Engineer: The target is a DNA-binding MarR family transcriptional regulator from Sphingomonadales.

Target sequence: MTDLDQLSTEFGSLFLRMHRLLDRRMSASGASFARTKLLMYVHRHGPARAADIAELFSLAPRTVTEALDGMERDGLVVREPDARDRRVKRISITPAGKRAIETTEPIRARLVELIFGTLDVQERAQLSGIVEKLAVAVAREEGDAGLACSAPEQG

Starting minibinder: SRVTAAIQTVNDMVFFVEFFFGLDLDKDELRPLIRALLTSLRRQGKINSREFREVMRHFERFLNR

Analyst: All structures and binding changes here are computed predictions, unconfirmed by measurement.

Engineer: What happens with I to P at binder position 7 and F to Y at 62?

Analyst: The variant ranks far worse than the parent, the best design so far. Parent I7 rests against target S58, and F62 against target D52, E55 and L56. No reliable pose emerges; proline may disrupt the first helix, but either mutation could be responsible.

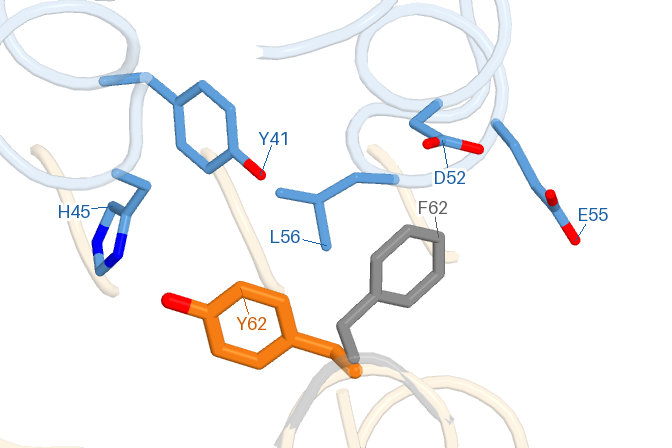
F to Y at 62, overlaid on the parent's pose near target D52, E55 and L56, with the old side chain gray, the new orange and target residues blue. Dashes in these pictures mark polar contacts in a single prediction; a bond that most other predictions lack is treated as absent in the text.

Engineer: And F to Y at 19 with R to N at 61?

Analyst: It scores level with the parent, which stays. Tyrosine keeps phenylalanine's contacts with target L22, M40 and R108, and hydrogen bonds to target T104. Asparagine loses the salt bridge to target E55, so gain and loss may cancel.

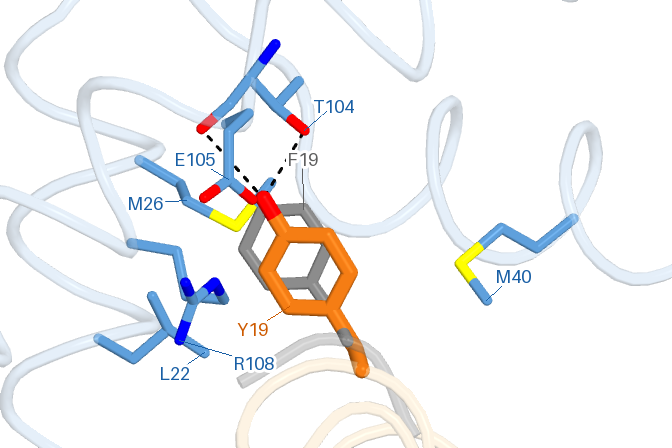
F to Y at 19, near target L22, M40, T104 and R108.

Engineer: What about F to V at 21 and D to Q at 24?

Analyst: That ranks worse, with no dependable pose. Parent F21 lies against target F15 and M18, while D24, in a loop, only grazes target R44. Valine may be too small for that hydrophobic patch.

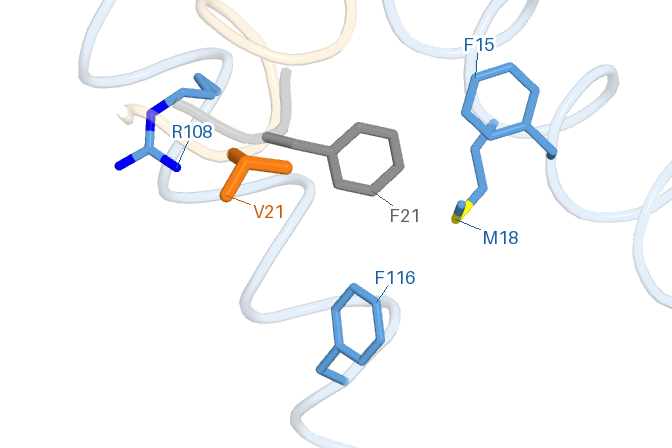
F to V at 21, near target F15 and M18.

Engineer: Suppose F goes to L at 21 and F to K at 62.

Analyst: We expect a much weaker binder, and its placement is uncertain. Both mutations remove aromatic rings, which plausibly costs packing against target F15, M18 and L56.

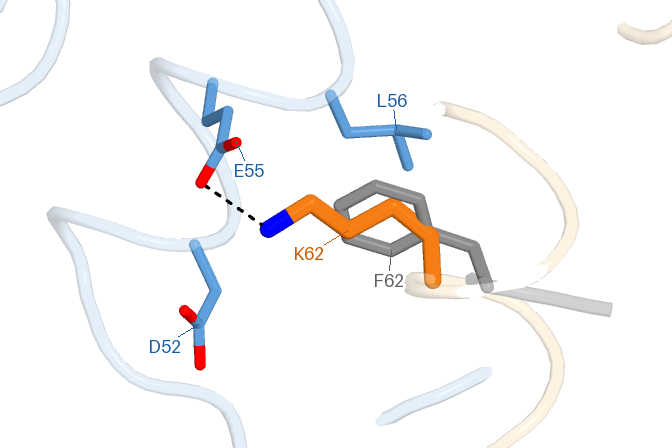
F to K at 62, near target D52, E55 and L56.

Engineer: How does M to K at 13 fare with F to H at 62?

Analyst: It scores below the parent, without a trustworthy pose. Parent M13 touches target F15 and H19, where a charge may be unwelcome, though the histidine could also contribute.

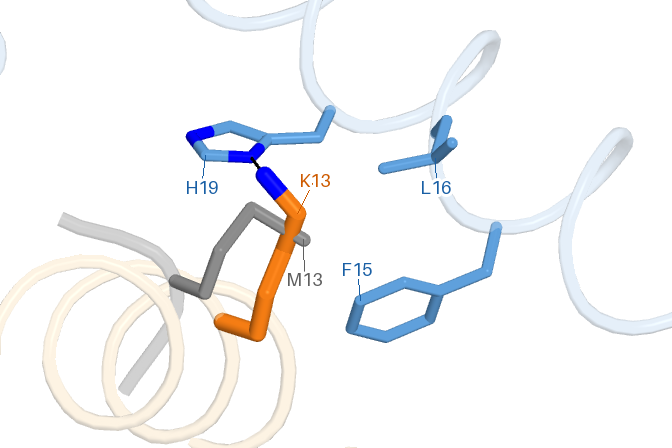
M to K at 13, near target F15 and H19.

Engineer: And F to N at 16 with F to Y at 62?

Analyst: This ranks worse and cannot be placed reliably. Parent F16 nestles among target F15, M18, H19 and L22, a largely hydrophobic surface that small, polar asparagine probably covers poorly.

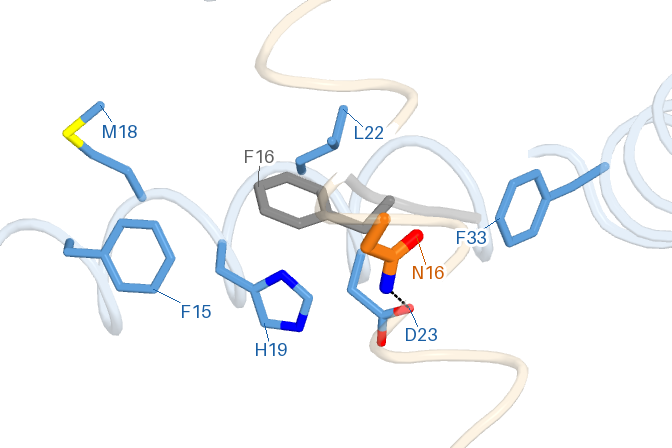
F to N at 16, near target F15, M18, H19 and L22.

Engineer: What of Q to H at 8 with F to H at 62?

Analyst: It ranks about the same, so the parent stays. H8 keeps glutamine's hydrogen bond to the backbone of target S58 and adds one to that of F57. H62 still touches target E55 and L56 but loses D52. Histidine seems tolerable at 62, at least in this pairing.

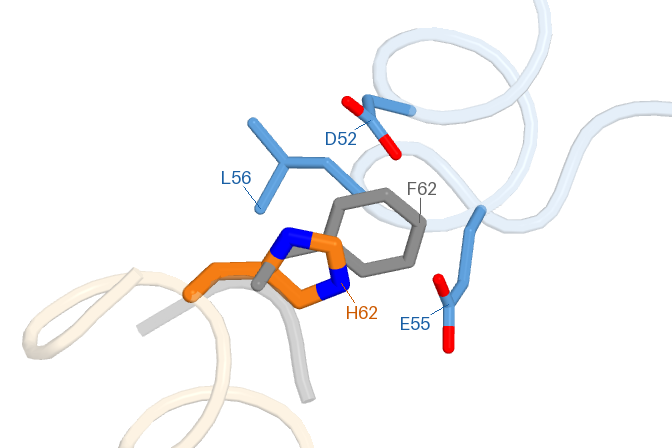
F to H at 62, near target D52, E55 and L56.

Engineer: Take F to Y at 15 and F to V at 20.

Analyst: The variant scores far below the parent, with no credible pose. Binder F15 sits against target F33, T36, K37 and M40, and F20 against target M18, L22, L111 and V112. A hydroxyl might crowd the first site, and valine underfill the second.

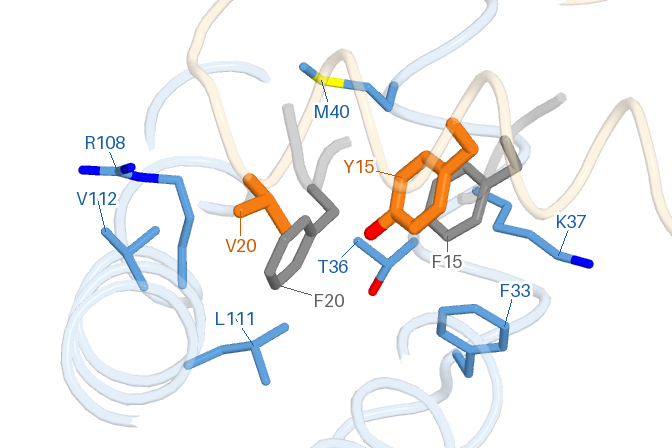
F to Y at 15 and F to V at 20, near target F33, M40, L111 and V112.

Engineer: How about F to W at 20 and H to F at 58?

Analyst: It is expected to be a weaker binder, and the pose is unresolved. Tryptophan may overfill F20's site. Parent H58, in the third helix, hydrogen bonds to the backbone of target E55 and L56, which a phenylalanine side chain cannot do.

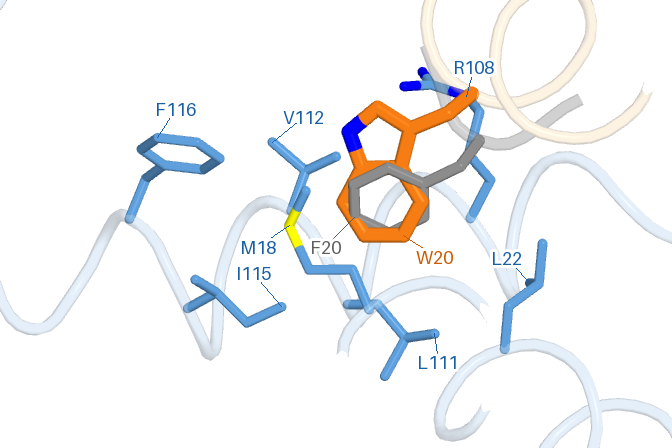
F to W at 20, near target M18, L22, L111 and V112.

Engineer: What comes of T to P at 4 and N to H at 11?

Analyst: This ranks far better and becomes the parent. Position 4 only brushes target S58 before and after. H11 keeps asparagine's hydrogen bond to the target L56 backbone and its contact with F57, and now packs against L56 too. Binder Q8 gains contact with target L59, while some contacts with target R44 and E55 disappear. A ring that both packs and hydrogen bonds may suit this spot, but proline could share the credit.

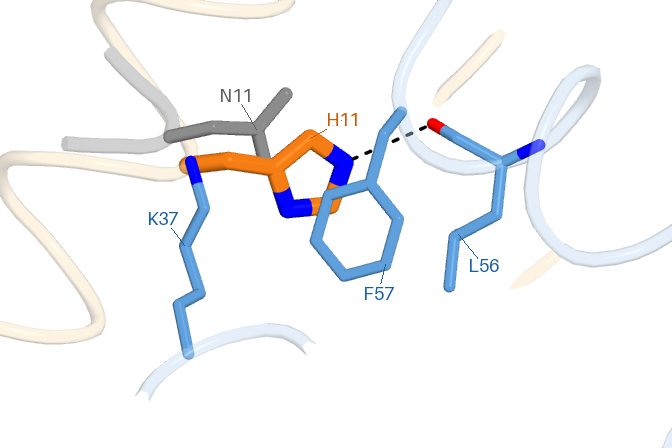
N to H at 11, near target L56 and F57.

Engineer: From there, what about V to A at 55 and R to Y at 61?

Analyst: It scores above the parent, and both mutations carry forward. Binder position 55 has no stable target contact either way, and tyrosine trades the salt bridge with target E55 for a glancing touch. The contacts do not explain the gain.

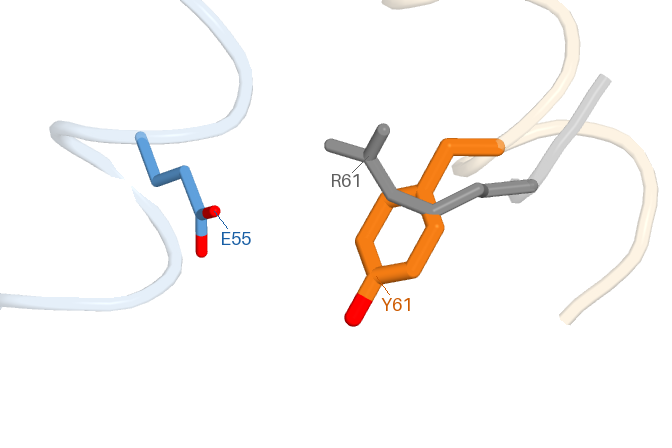
R to Y at 61, near target E55.

Engineer: And I to T at 7 with F to W at 20?

Analyst: That ranks far worse, leaving no reliable pose. Threonine puts a polar group where isoleucine meets target S58, and tryptophan again may be too bulky beside target L111 and V112.

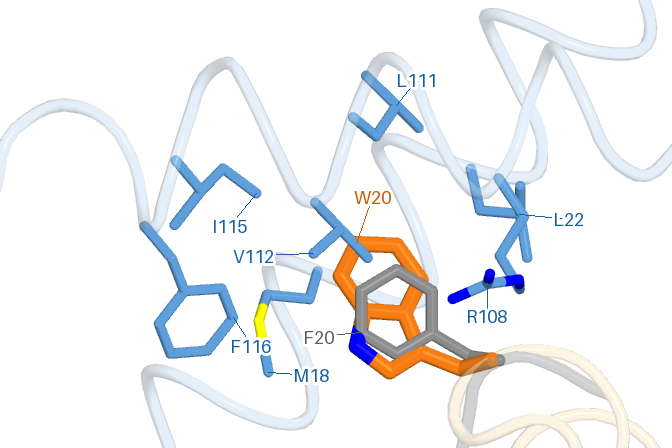
F to W at 20, near target L22, L111 and V112.

Engineer: What if Q goes to Y at 8 and M to Y at 13?

Analyst: A much weaker binder is expected, with uncertain placement. Parent Q8 engages target S58 and L59, and M13 meets target F15 and H19. Tyrosine may be too large at either site.

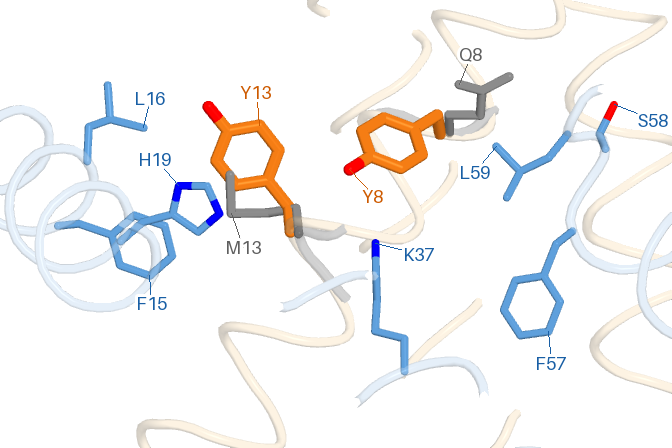
Q to Y at 8 and M to Y at 13, near target F15, H19, S58 and L59.

Engineer: Consider F to Q at 15 and F to H at 20.

Analyst: It scores far below the parent and has no dependable pose. Both mutations put polar groups where phenylalanines cover hydrophobic residues, including target F33, M40 and L111, which is probably costly.

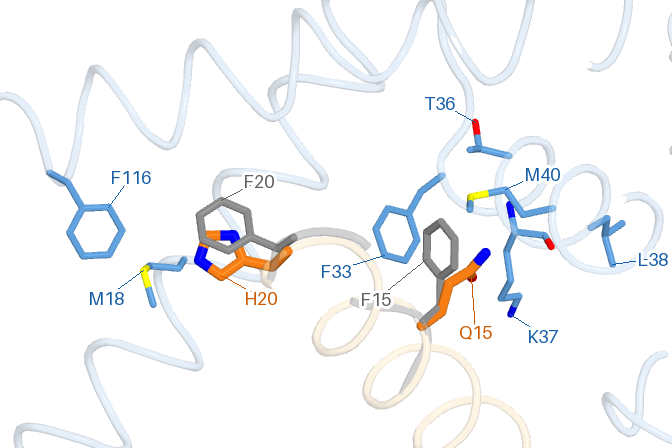
F to Q at 15 and F to H at 20, overlaid on the parent's pose near target M18, F33 and M40.

Engineer: How about H to I at 11 and F to Q at 16?

Analyst: The pair ranks far worse, and the pose is unclear. Isoleucine's side chain cannot hydrogen bond to target L56, and glutamine lacks the ring that meets target F15, M18, H19, L22 and F33. Either loss could matter.

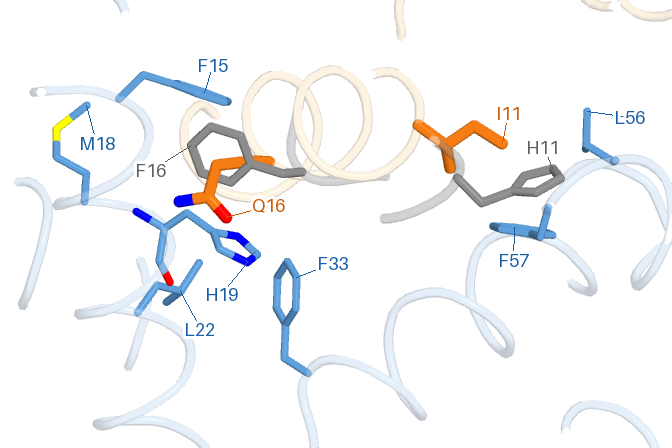
H to I at 11 and F to Q at 16, near target M18, L22, L56 and F57.

Engineer: And I to V at 7 with F to L at 15?

Analyst: This is expected to be a far weaker binder. Valine still touches target S58, but binder Q8 loses target L59. Leucine keeps target K37 and picks up F57 while losing F33, T36 and M40, suggesting it cannot fill the ring's place.

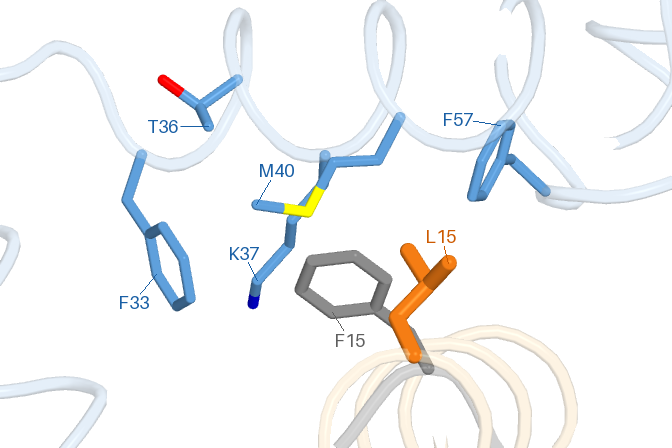
F to L at 15, near target F33, T36, K37, M40 and F57.

Engineer: What about E to D at 18 and L to A at 23?

Analyst: It scores below the parent. Aspartate forms a salt bridge with target R44, which glutamate only grazed, and position 23 has no lasting target contact either way. Binder F21 shifts from target F15 to F116. The cause is unclear, but a new salt bridge does not guarantee a gain.

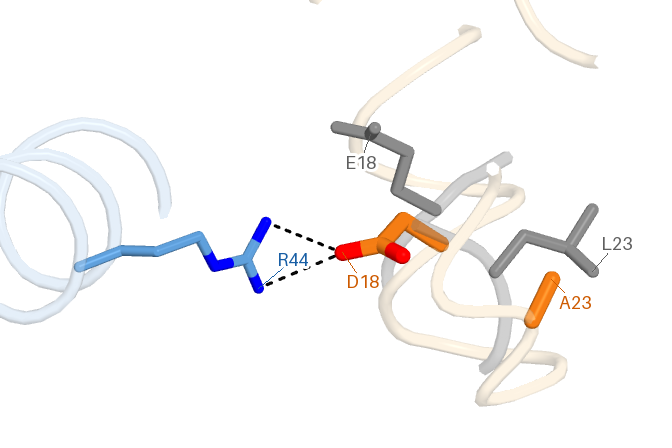
E to D at 18 and L to A at 23, with target R44.

Engineer: Suppose I goes to V at 7 and F to M at 62.

Analyst: That ranks far worse. Valine retains target S58, while methionine keeps target L56 but loses E55. Both valine variants fall sharply, so shortening I7 may itself be costly, and leucine at 15 cannot take all the earlier blame.

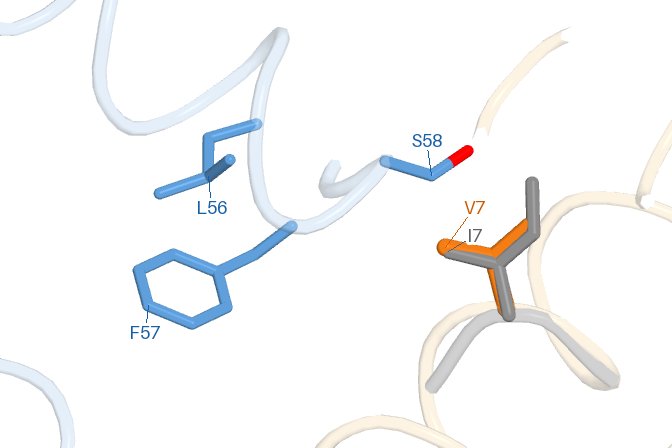
I to V at 7, near target L56, F57 and S58.

Engineer: And T to Y at 9 with D to E at 12?

Analyst: The variant ranks better and becomes the parent. Y9 lightly touches target L16, where threonine had no stable contact. E12 gives up aspartate's salt bridge with target K37, hydrogen bonds to target H19 and packs against H19 and F33. Its longer reach may outweigh the nearby like charge of target D23, though the two mutations are not separated.

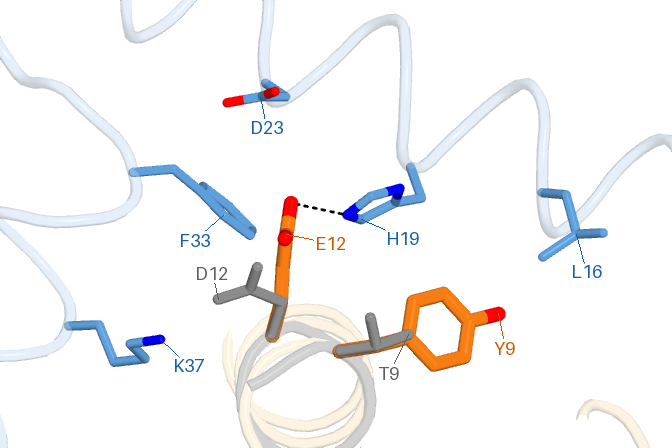
T to Y at 9 and D to E at 12, near target L16, H19, D23, F33 and K37.

Engineer: Which design comes out best overall?

Analyst: That last one, which ranks far better than the start and has a confidently predicted interface. It carries P4, Y9, H11, E12, A55 and Y61.

Final sequence: SRVPAAIQYVHEMVFFVEFFFGLDLDKDELRPLIRALLTSLRRQGKINSREFREAMRHFEYFLNR

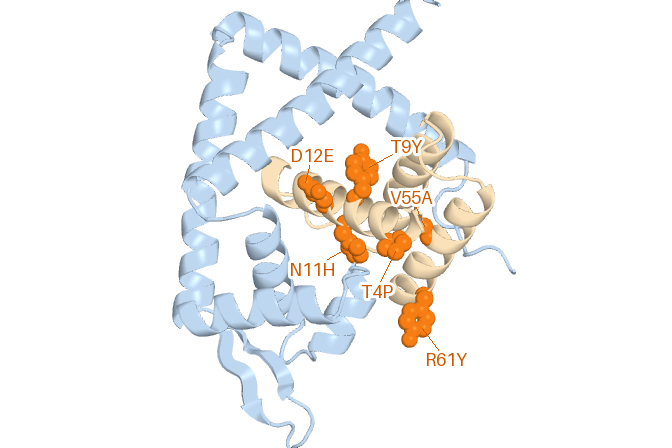
The final complex, with the target pale blue, the binder pale orange and changed side chains as orange spheres.

Engineer: What does this target want from a binder?

Analyst: The predictions favor a row of phenylalanines on the binder's first helix: position 15 against target F33 and M40, 16 against target M18 and L22, 20 against target L111 and V112, and 21 against target F15. Position 19 appears to accept phenylalanine or tyrosine.

Along target residues 55 to 59, they favor isoleucine at binder position 7, hydrogen bonding side chains at 8, 11 and 58, and a ring at 62. Beside target H19, they favor glutamate at 12 and methionine at 13.

They disfavor shortening I7, or making positions 15, 16, 20 and 21 smaller or more polar, as well as tryptophan at 20. Salt bridges seem less decisive than packing. Since every variant pairs two mutations, these preferences remain inferences.